The starting design is a 121-residue nanobody that sits against the β-strands of the small ribosomal subunit protein bS6 from Clostridia.

Target sequence: MRNYEVVFVIRPDLEAEATTAVVEKFTQLITDQGGQVTRVDQWGKKRMAYEVRKYREGYYVLVEFKGTPAVAQELERVLKISDDVIRYLITRLEEEAS

Starting nanobody sequence: QVQLQESGGGLVQPGGSLRLSCAASGFTGPVIEESWVRQAPGEGREWVSFIHSIIDTTYYADSVKGRFTIARDNVKNTLYLLMDSLKSDDTAVYYCAKAELLGPGYARRYWGQGTQVTVSS

In silico complex, binder last:
Amino acid sequence: MRNYEVVFVIRPDLEAEATTAVVEKFTQLITDQGGQVTRVDQWGKKRMAYEVRKYREGYYVLVEFKGTPAVAQELERVLKISDDVIRYLITRLEEEAS
Amino acid sequence: QVQLQESGGGLVQPGGSLRLSCAASGFTGPVIEESWVRQAPGEGREWVSFIHSIIDTTYYADSVKGRFTIARDNVKNTLYLLMDSLKSDDTAVYYCAKAELLGPGYARRYWGQGTQVTVSS
């Protein structure tokens, strides 16, 4: 099991319920693939520095999870093909004590 | 070696203010995430605020929006949390955390030892 962070940006023109459903879709995907969600921070709408897919803002979500590399790969695959996600970044993020 | 040291905690009355500081040393790569995280007795950790430099974004938990401000001083290499209008619910140990980019898609998070904030009448 490795520690991962995903940031994904949901299109800003969804209703609140639909936005929540997108967040739940991806957190459920992680658990369905055998991962463990350890943190979900819903940022809300933020203006982007430049236009992405005709959008100048997006709804930012940060999720931390533990999983195998296969969980991260499947998450990336589904994020990449989702019509509701306009950008994403997955980072392997390991913890160290100071 | 990486070291993070928090300071500025203490006892304060409701409605009061504090400024927490996190001094950092030992990073050799870019710092891409900087966070304040708090934990009250008998409760889980709460991510209070963070800066994510890759996506150029700042976050505040709903419980602190409008009252807390995260700020960074690049000259002093210090992260701050400015806390106003403090409430008893803000009583917790506050930790600083920073993530260093080690390579493409790979980072490591370091934690400080924490500073106690107590809000009591």

Every structure and binding outcome described here comes from prediction, and none from measurement. Residues are numbered sequentially along each chain, without an antibody numbering scheme.

The nanobody's CDR2 covers a largely hydrophobic patch formed by target V7, W43, Y60, L62 and L89. Its CDR3 runs beside target residues R92 to E96, making backbone hydrogen bonds and salt bridges. From the framework, W47 rests against target R39, and W111 forms a hydrogen bond with target E95. Each variant is made from, and compared with, the best design so far, here called the working design.

The replacement R109T is expected to weaken the complex greatly. In CDR3, R109 forms salt bridges with target E64 and E95, lies against L93 and E95, and pairs its backbone with those of E94 and E96. With threonine, the binder cannot be placed reliably. A short, neutral side chain presumably cannot span the two glutamates, a loss that seems to outweigh any relief from the like charge of target R39.

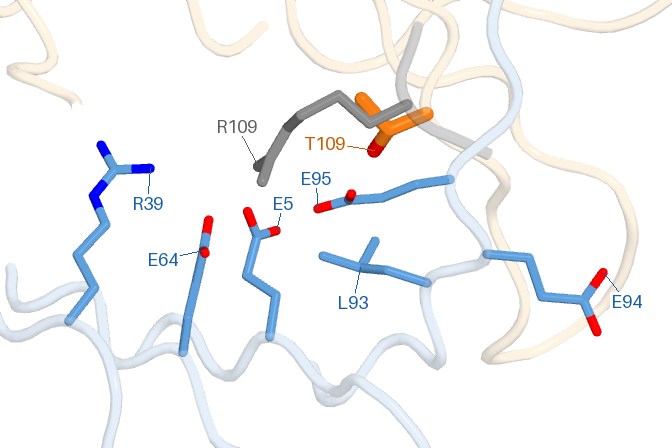
R109T near target R39, E64, L93 and E95, with the old side chain in gray, the new one in orange and target residues in blue. The close-ups each come from a single predicted structure, whose polar contacts are dashed; some don't hold up in repeat predictions, and the text doesn't count them.

For E33R, the prediction is poorer binding. E33 of CDR1 lies near target E5, so reversing its charge might be thought to turn repulsion into attraction. The arginine variant has no dependable binding geometry, however, and the original contacts do not explain the loss.

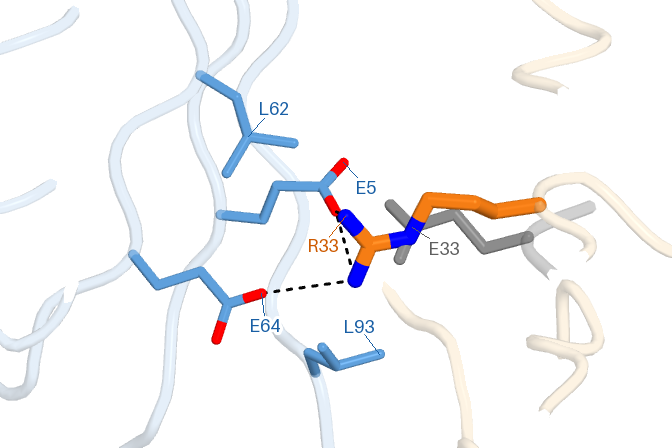
E33R with target E5, L62, E64 and L93.

Computationally, the binder carrying E34D binds more favorably than the working design. Neither side chain at this CDR1 position keeps a steady contact with the target. Shortening the acid by one methylene may act through the nanobody's own structure, although the contacts offer no explanation. E34D is carried forward.

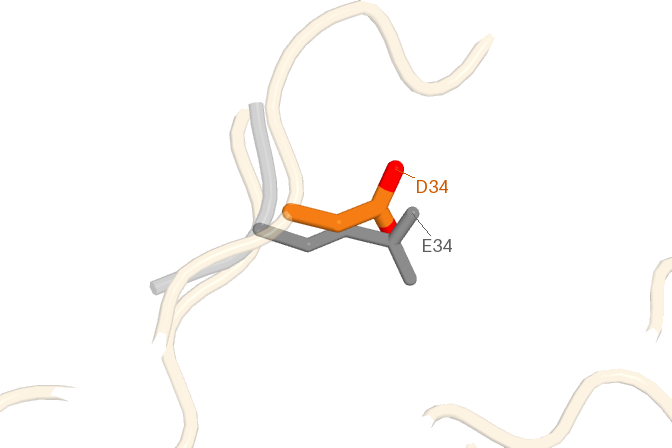
E34D, with no target residue close enough to be drawn.

With T57Y, predicted binding suffers severely. The threonine in CDR2 rests against target W43, whereas the tyrosine variant finds no well-defined placement. Aromatic rings can stack favorably, but this site probably lacks room for so large and rigid a group.

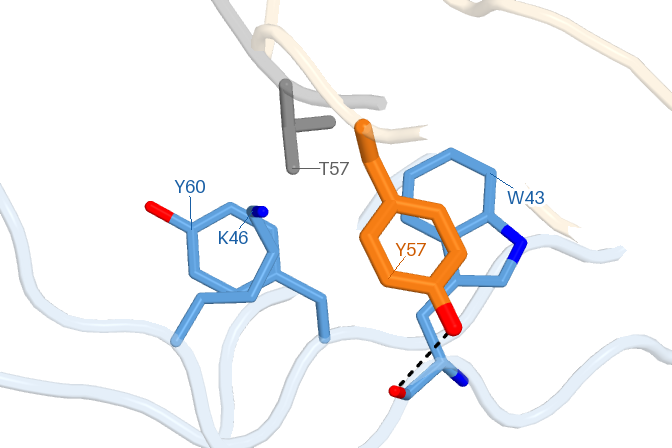
T57Y beside target W43, K46 and Y60.

Modelled binding after I54W moves neither clearly up nor down. The CDR2 isoleucine touches target L89, and tryptophan extends to V7, V9, R87 and Y88 as well. Elsewhere, binder E33 gains a salt bridge to target R39 while nearing the like charge of E64, and binder F50 meets target D41. However, binder I55, T57 and T58 lose their respective contacts with target V7, W43 and K46. The gains and losses appear to cancel, and isoleucine stays.

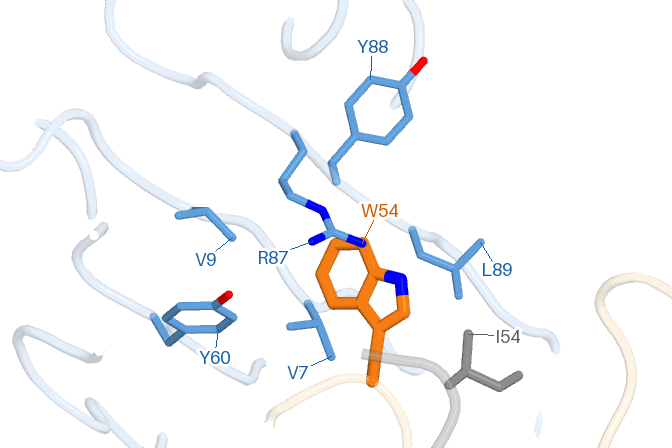
I54W among target V7, V9, R87, Y88 and L89.

H52Y is expected to weaken the complex. In the working design, this CDR2 histidine forms a hydrogen bond with target E5 and leans on W43. Tyrosine keeps both interactions and adds packing against target E5 and V7, but binder I55 loses its hold on V7, and binder E33 approaches target E64. The larger ring may gain its contacts at its neighbors' expense.

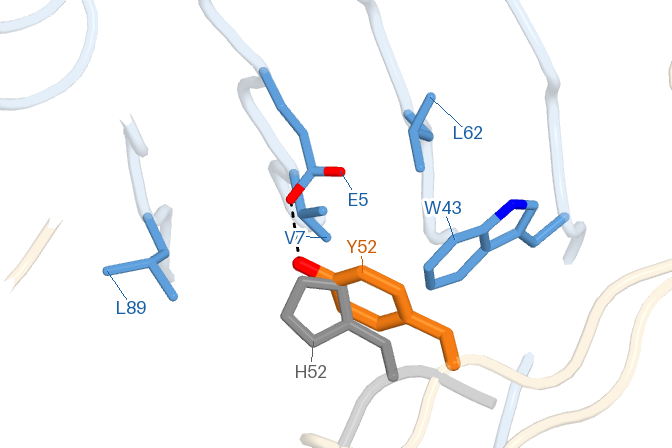
H52Y with target E5, V7 and W43.

The computed result of Y110K is poorer binding. The CDR3 tyrosine lies against target E96; lysine preserves that contact, adds a salt bridge to it and reaches S98. Binder E33 and F50 gain the same partners as in I54W, but CDR2 loses its contacts from F50 to target L62, I54 to target L89 and T58 to target K46. A new ion pair near the target's end probably does not repay the disturbed seating of CDR2.

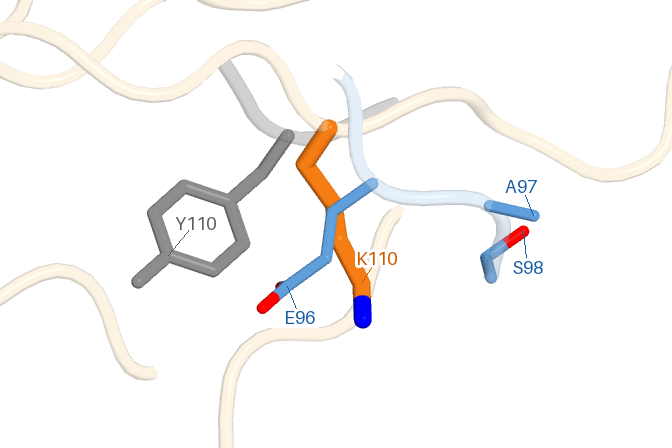
Y110K alongside target E96, A97 and S98.

In the calculations, the R109Y variant binds far less favorably than the working design. No reliable arrangement of the complex emerges. Tyrosine offers bulk that threonine lacks, but it cannot reproduce the arginine's salt bridges to target E64 and E95, which suggests that size alone is insufficient here.

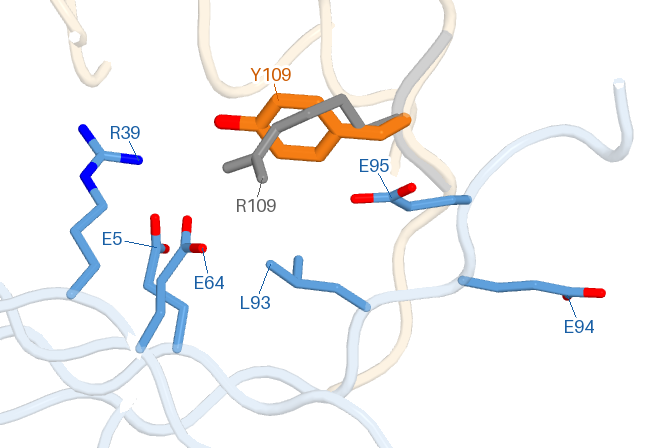
R109Y near target R39, E64, L93 and E95.

In the case of E33A, predicted binding suffers. Alanine removes the like-charge pairing with target E5 and makes no steady contact of its own. Since both removing and reversing the charge are unfavorable, the glutamate seems to contribute something. Its salt bridge to target R39 in some variants is one possibility, and a role in shaping the binder is another.

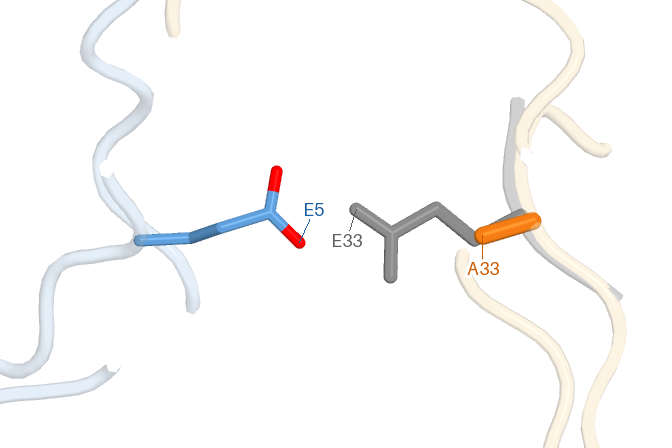
E33A next to target E5.

After R109S, modelled binding moves sharply downward. Serine has neither the reach nor the charge to engage target E64 and E95 as arginine does, and the binder's position becomes uncertain. Threonine, tyrosine and serine all retain a backbone able to form hydrogen bonds, so their shared outcome points to the arginine side chain.

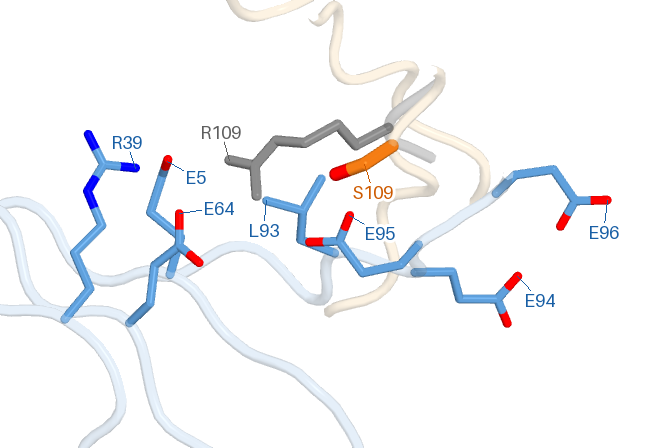
R109S laid onto the earlier design's pose, with target R39, E64 and L93 to E96.

A107E is expected to weaken the complex greatly. The backbone of this CDR3 alanine pairs with target R92 and E94, and the glutamate variant cannot be positioned with confidence. A longer, acidic side chain may crowd this close pairing or be repelled by target E5 and E94.

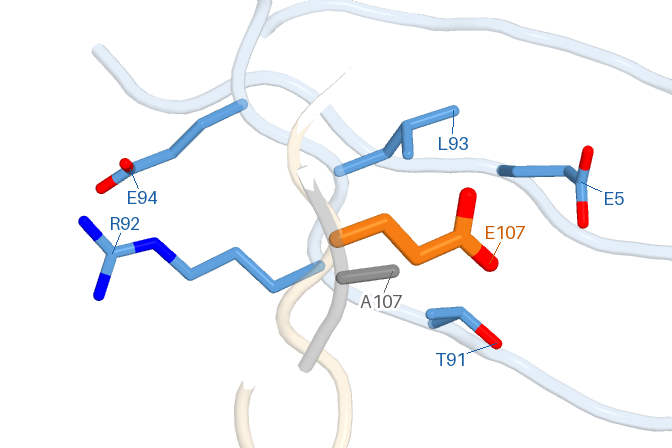
A107E laid onto the earlier design's pose, with target E5 and T91 to E94.

For Y106D, the predicted outcome is poorer binding. The CDR3 tyrosine lies against target R92, and aspartate exchanges this packing for a salt bridge. Binder E33 also pairs with target R39 while drawing near E64. A broad ring may suit target R92 better than a small carboxylate, which must shed water to form its ion pair.

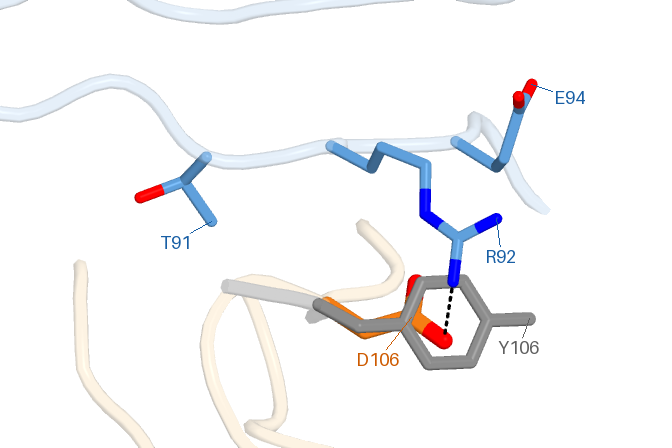
Y106D beside target T91, R92 and E94.

Computationally, T57K binds less favorably than the working design. Lysine maintains the threonine's contact with target W43, lies along K46 and donates a hydrogen bond to the backbone of R47. Among the accompanying shifts, the backbone of binder T58 loses its hydrogen bond to target K46. That loss, together with a flexible positive side chain beside two basic target residues, may account for the decline.

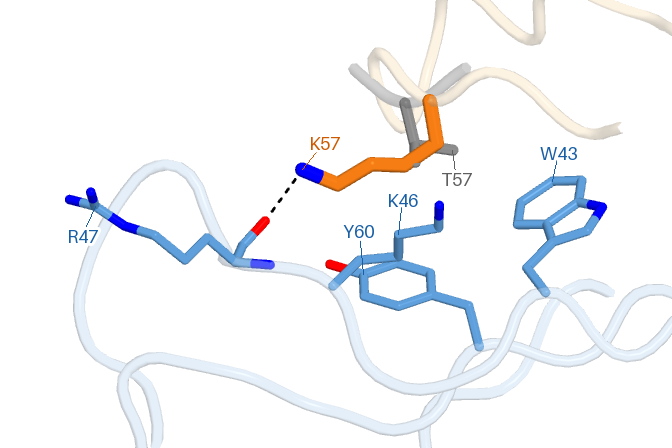
T57K among target W43, K46, R47 and Y60.

With H52N, modelled binding suffers heavily. The histidine engages both target E5 and W43, while the asparagine variant yields no trustworthy placement. Asparagine can form hydrogen bonds but is shorter and has no ring. Taken with H52Y, this suggests that the site favors a polar ring of about histidine's size.

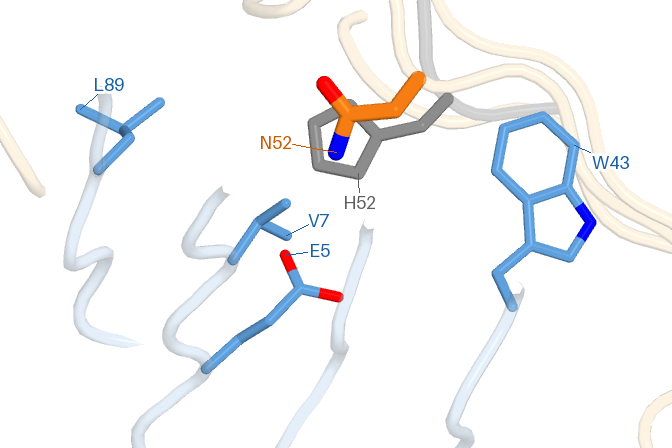
H52N with target E5, V7, W43 and L89.

Predicted binding after I55L stays about level. The CDR2 isoleucine touches target V7, W43, Y60 and R87 in the working design, and leucine retains only V7 and R87. Its similar volume and hydrophobicity apparently suffice, but it offers no advantage and is not adopted.

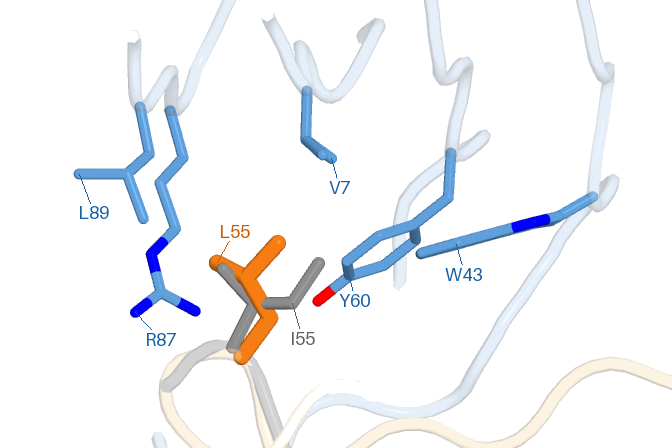
I55L among target V7, W43, Y60, R87 and L89.

I55F is expected to strengthen the complex. Phenylalanine keeps the isoleucine's contacts with target V7, Y60 and R87, and exchanges W43 for L89. Its broad ring plausibly covers this mostly nonpolar surface better than either aliphatic side chain. I55F joins E34D in the working design.

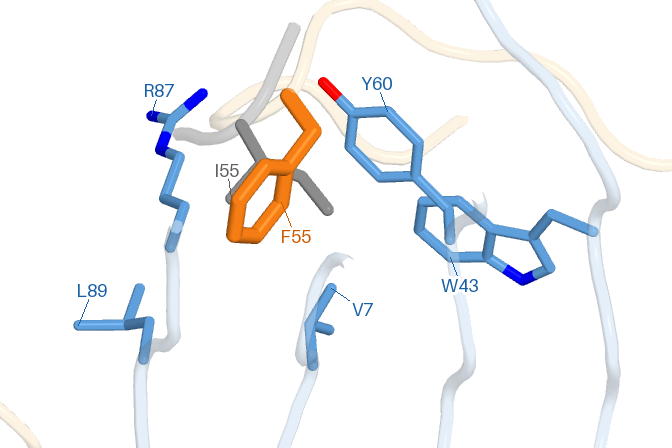
I55F among target V7, W43, Y60, R87 and L89.

The prediction for R108H is much poorer binding. This CDR3 arginine lies along target E96 and forms a salt bridge with it, whereas the histidine variant has no well-supported position on the target. Histidine is shorter and mostly uncharged at neutral pH, so it probably matches this acidic stretch less well in both reach and charge.

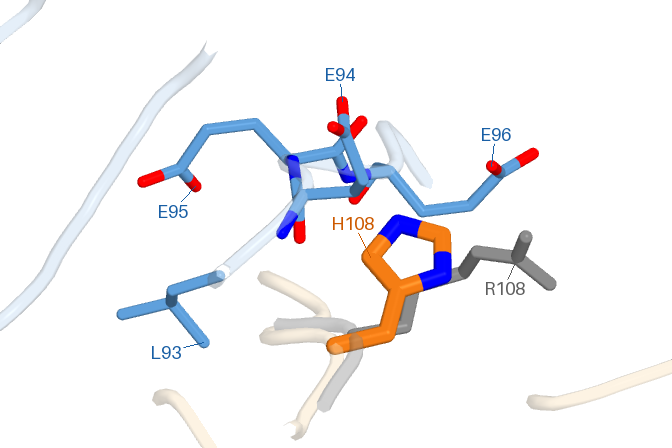
R108H laid onto the earlier design's pose, with target L93 to E96.

In the calculations, the binder carrying T57V binds more favorably than the working design. Valine preserves the threonine's contacts with target W43 and K46 and adds Y60. Exchanging a hydroxyl for a methyl group likely suits these aromatic neighbors, while avoiding the bulk of tyrosine and the charge of lysine. T57V is retained.

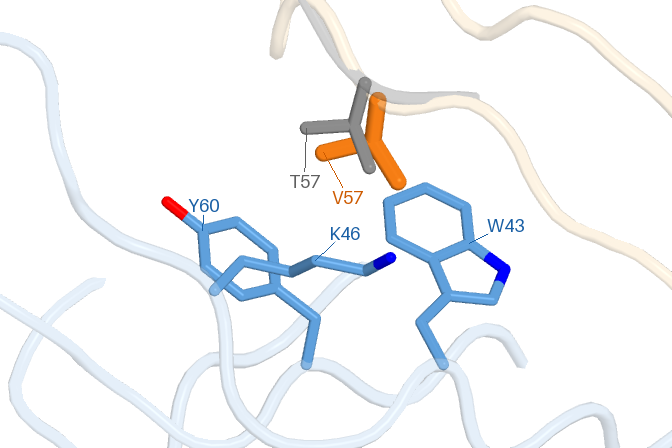
T57V beside target W43, K46 and Y60.

The best design overall is E34D/I55F/T57V. It is predicted to bind far better than the starting design, although confidence in its modelled interface is moderate.

Final sequence: QVQLQESGGGLVQPGGSLRLSCAASGFTGPVIEDSWVRQAPGEGREWVSFIHSIFDVTYYADSVKGRFTIARDNVKNTLYLLMDSLKSDDTAVYYCAKAELLGPGYARRYWGQGTQVTVSS

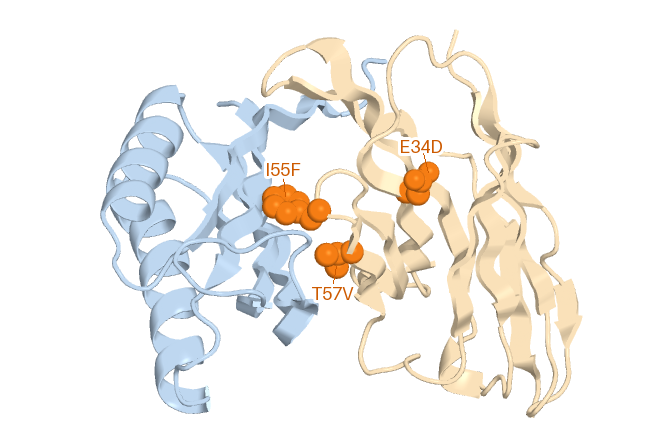
The whole final complex, with the target in pale blue, the binder in pale orange and the side chains changed by E34D/I55F/T57V as orange spheres.

The predictions favor a binder that meets two different surfaces on this target. Along the acidic terminal stretch, they favor CDR3 backbone pairing supported by long, positive side chains: R109 between target E64 and E95, and R108 beside target E96, although the latter pair shows packing without a salt bridge in the final complex. In the same loop, a small alanine at 107 and tyrosines at 106 and 110 fare better than the charged alternatives tried.

Over the hydrophobic patch, the predictions favor closely fitted CDR2 side chains: histidine at 52 toward target E5 and W43, phenylalanine at 55 over target V7, Y60, R87 and L89, and a compact, nonpolar valine at 57 against target W43, K46 and Y60. They also favor E33 and D34 in CDR1, for reasons the contacts leave open. They argue against removing either of the two interface arginines, placing acids at binder positions 106 or 107, putting bulk or positive charge at 57, and adding a hydrogen bond or salt bridge at the cost of existing packing.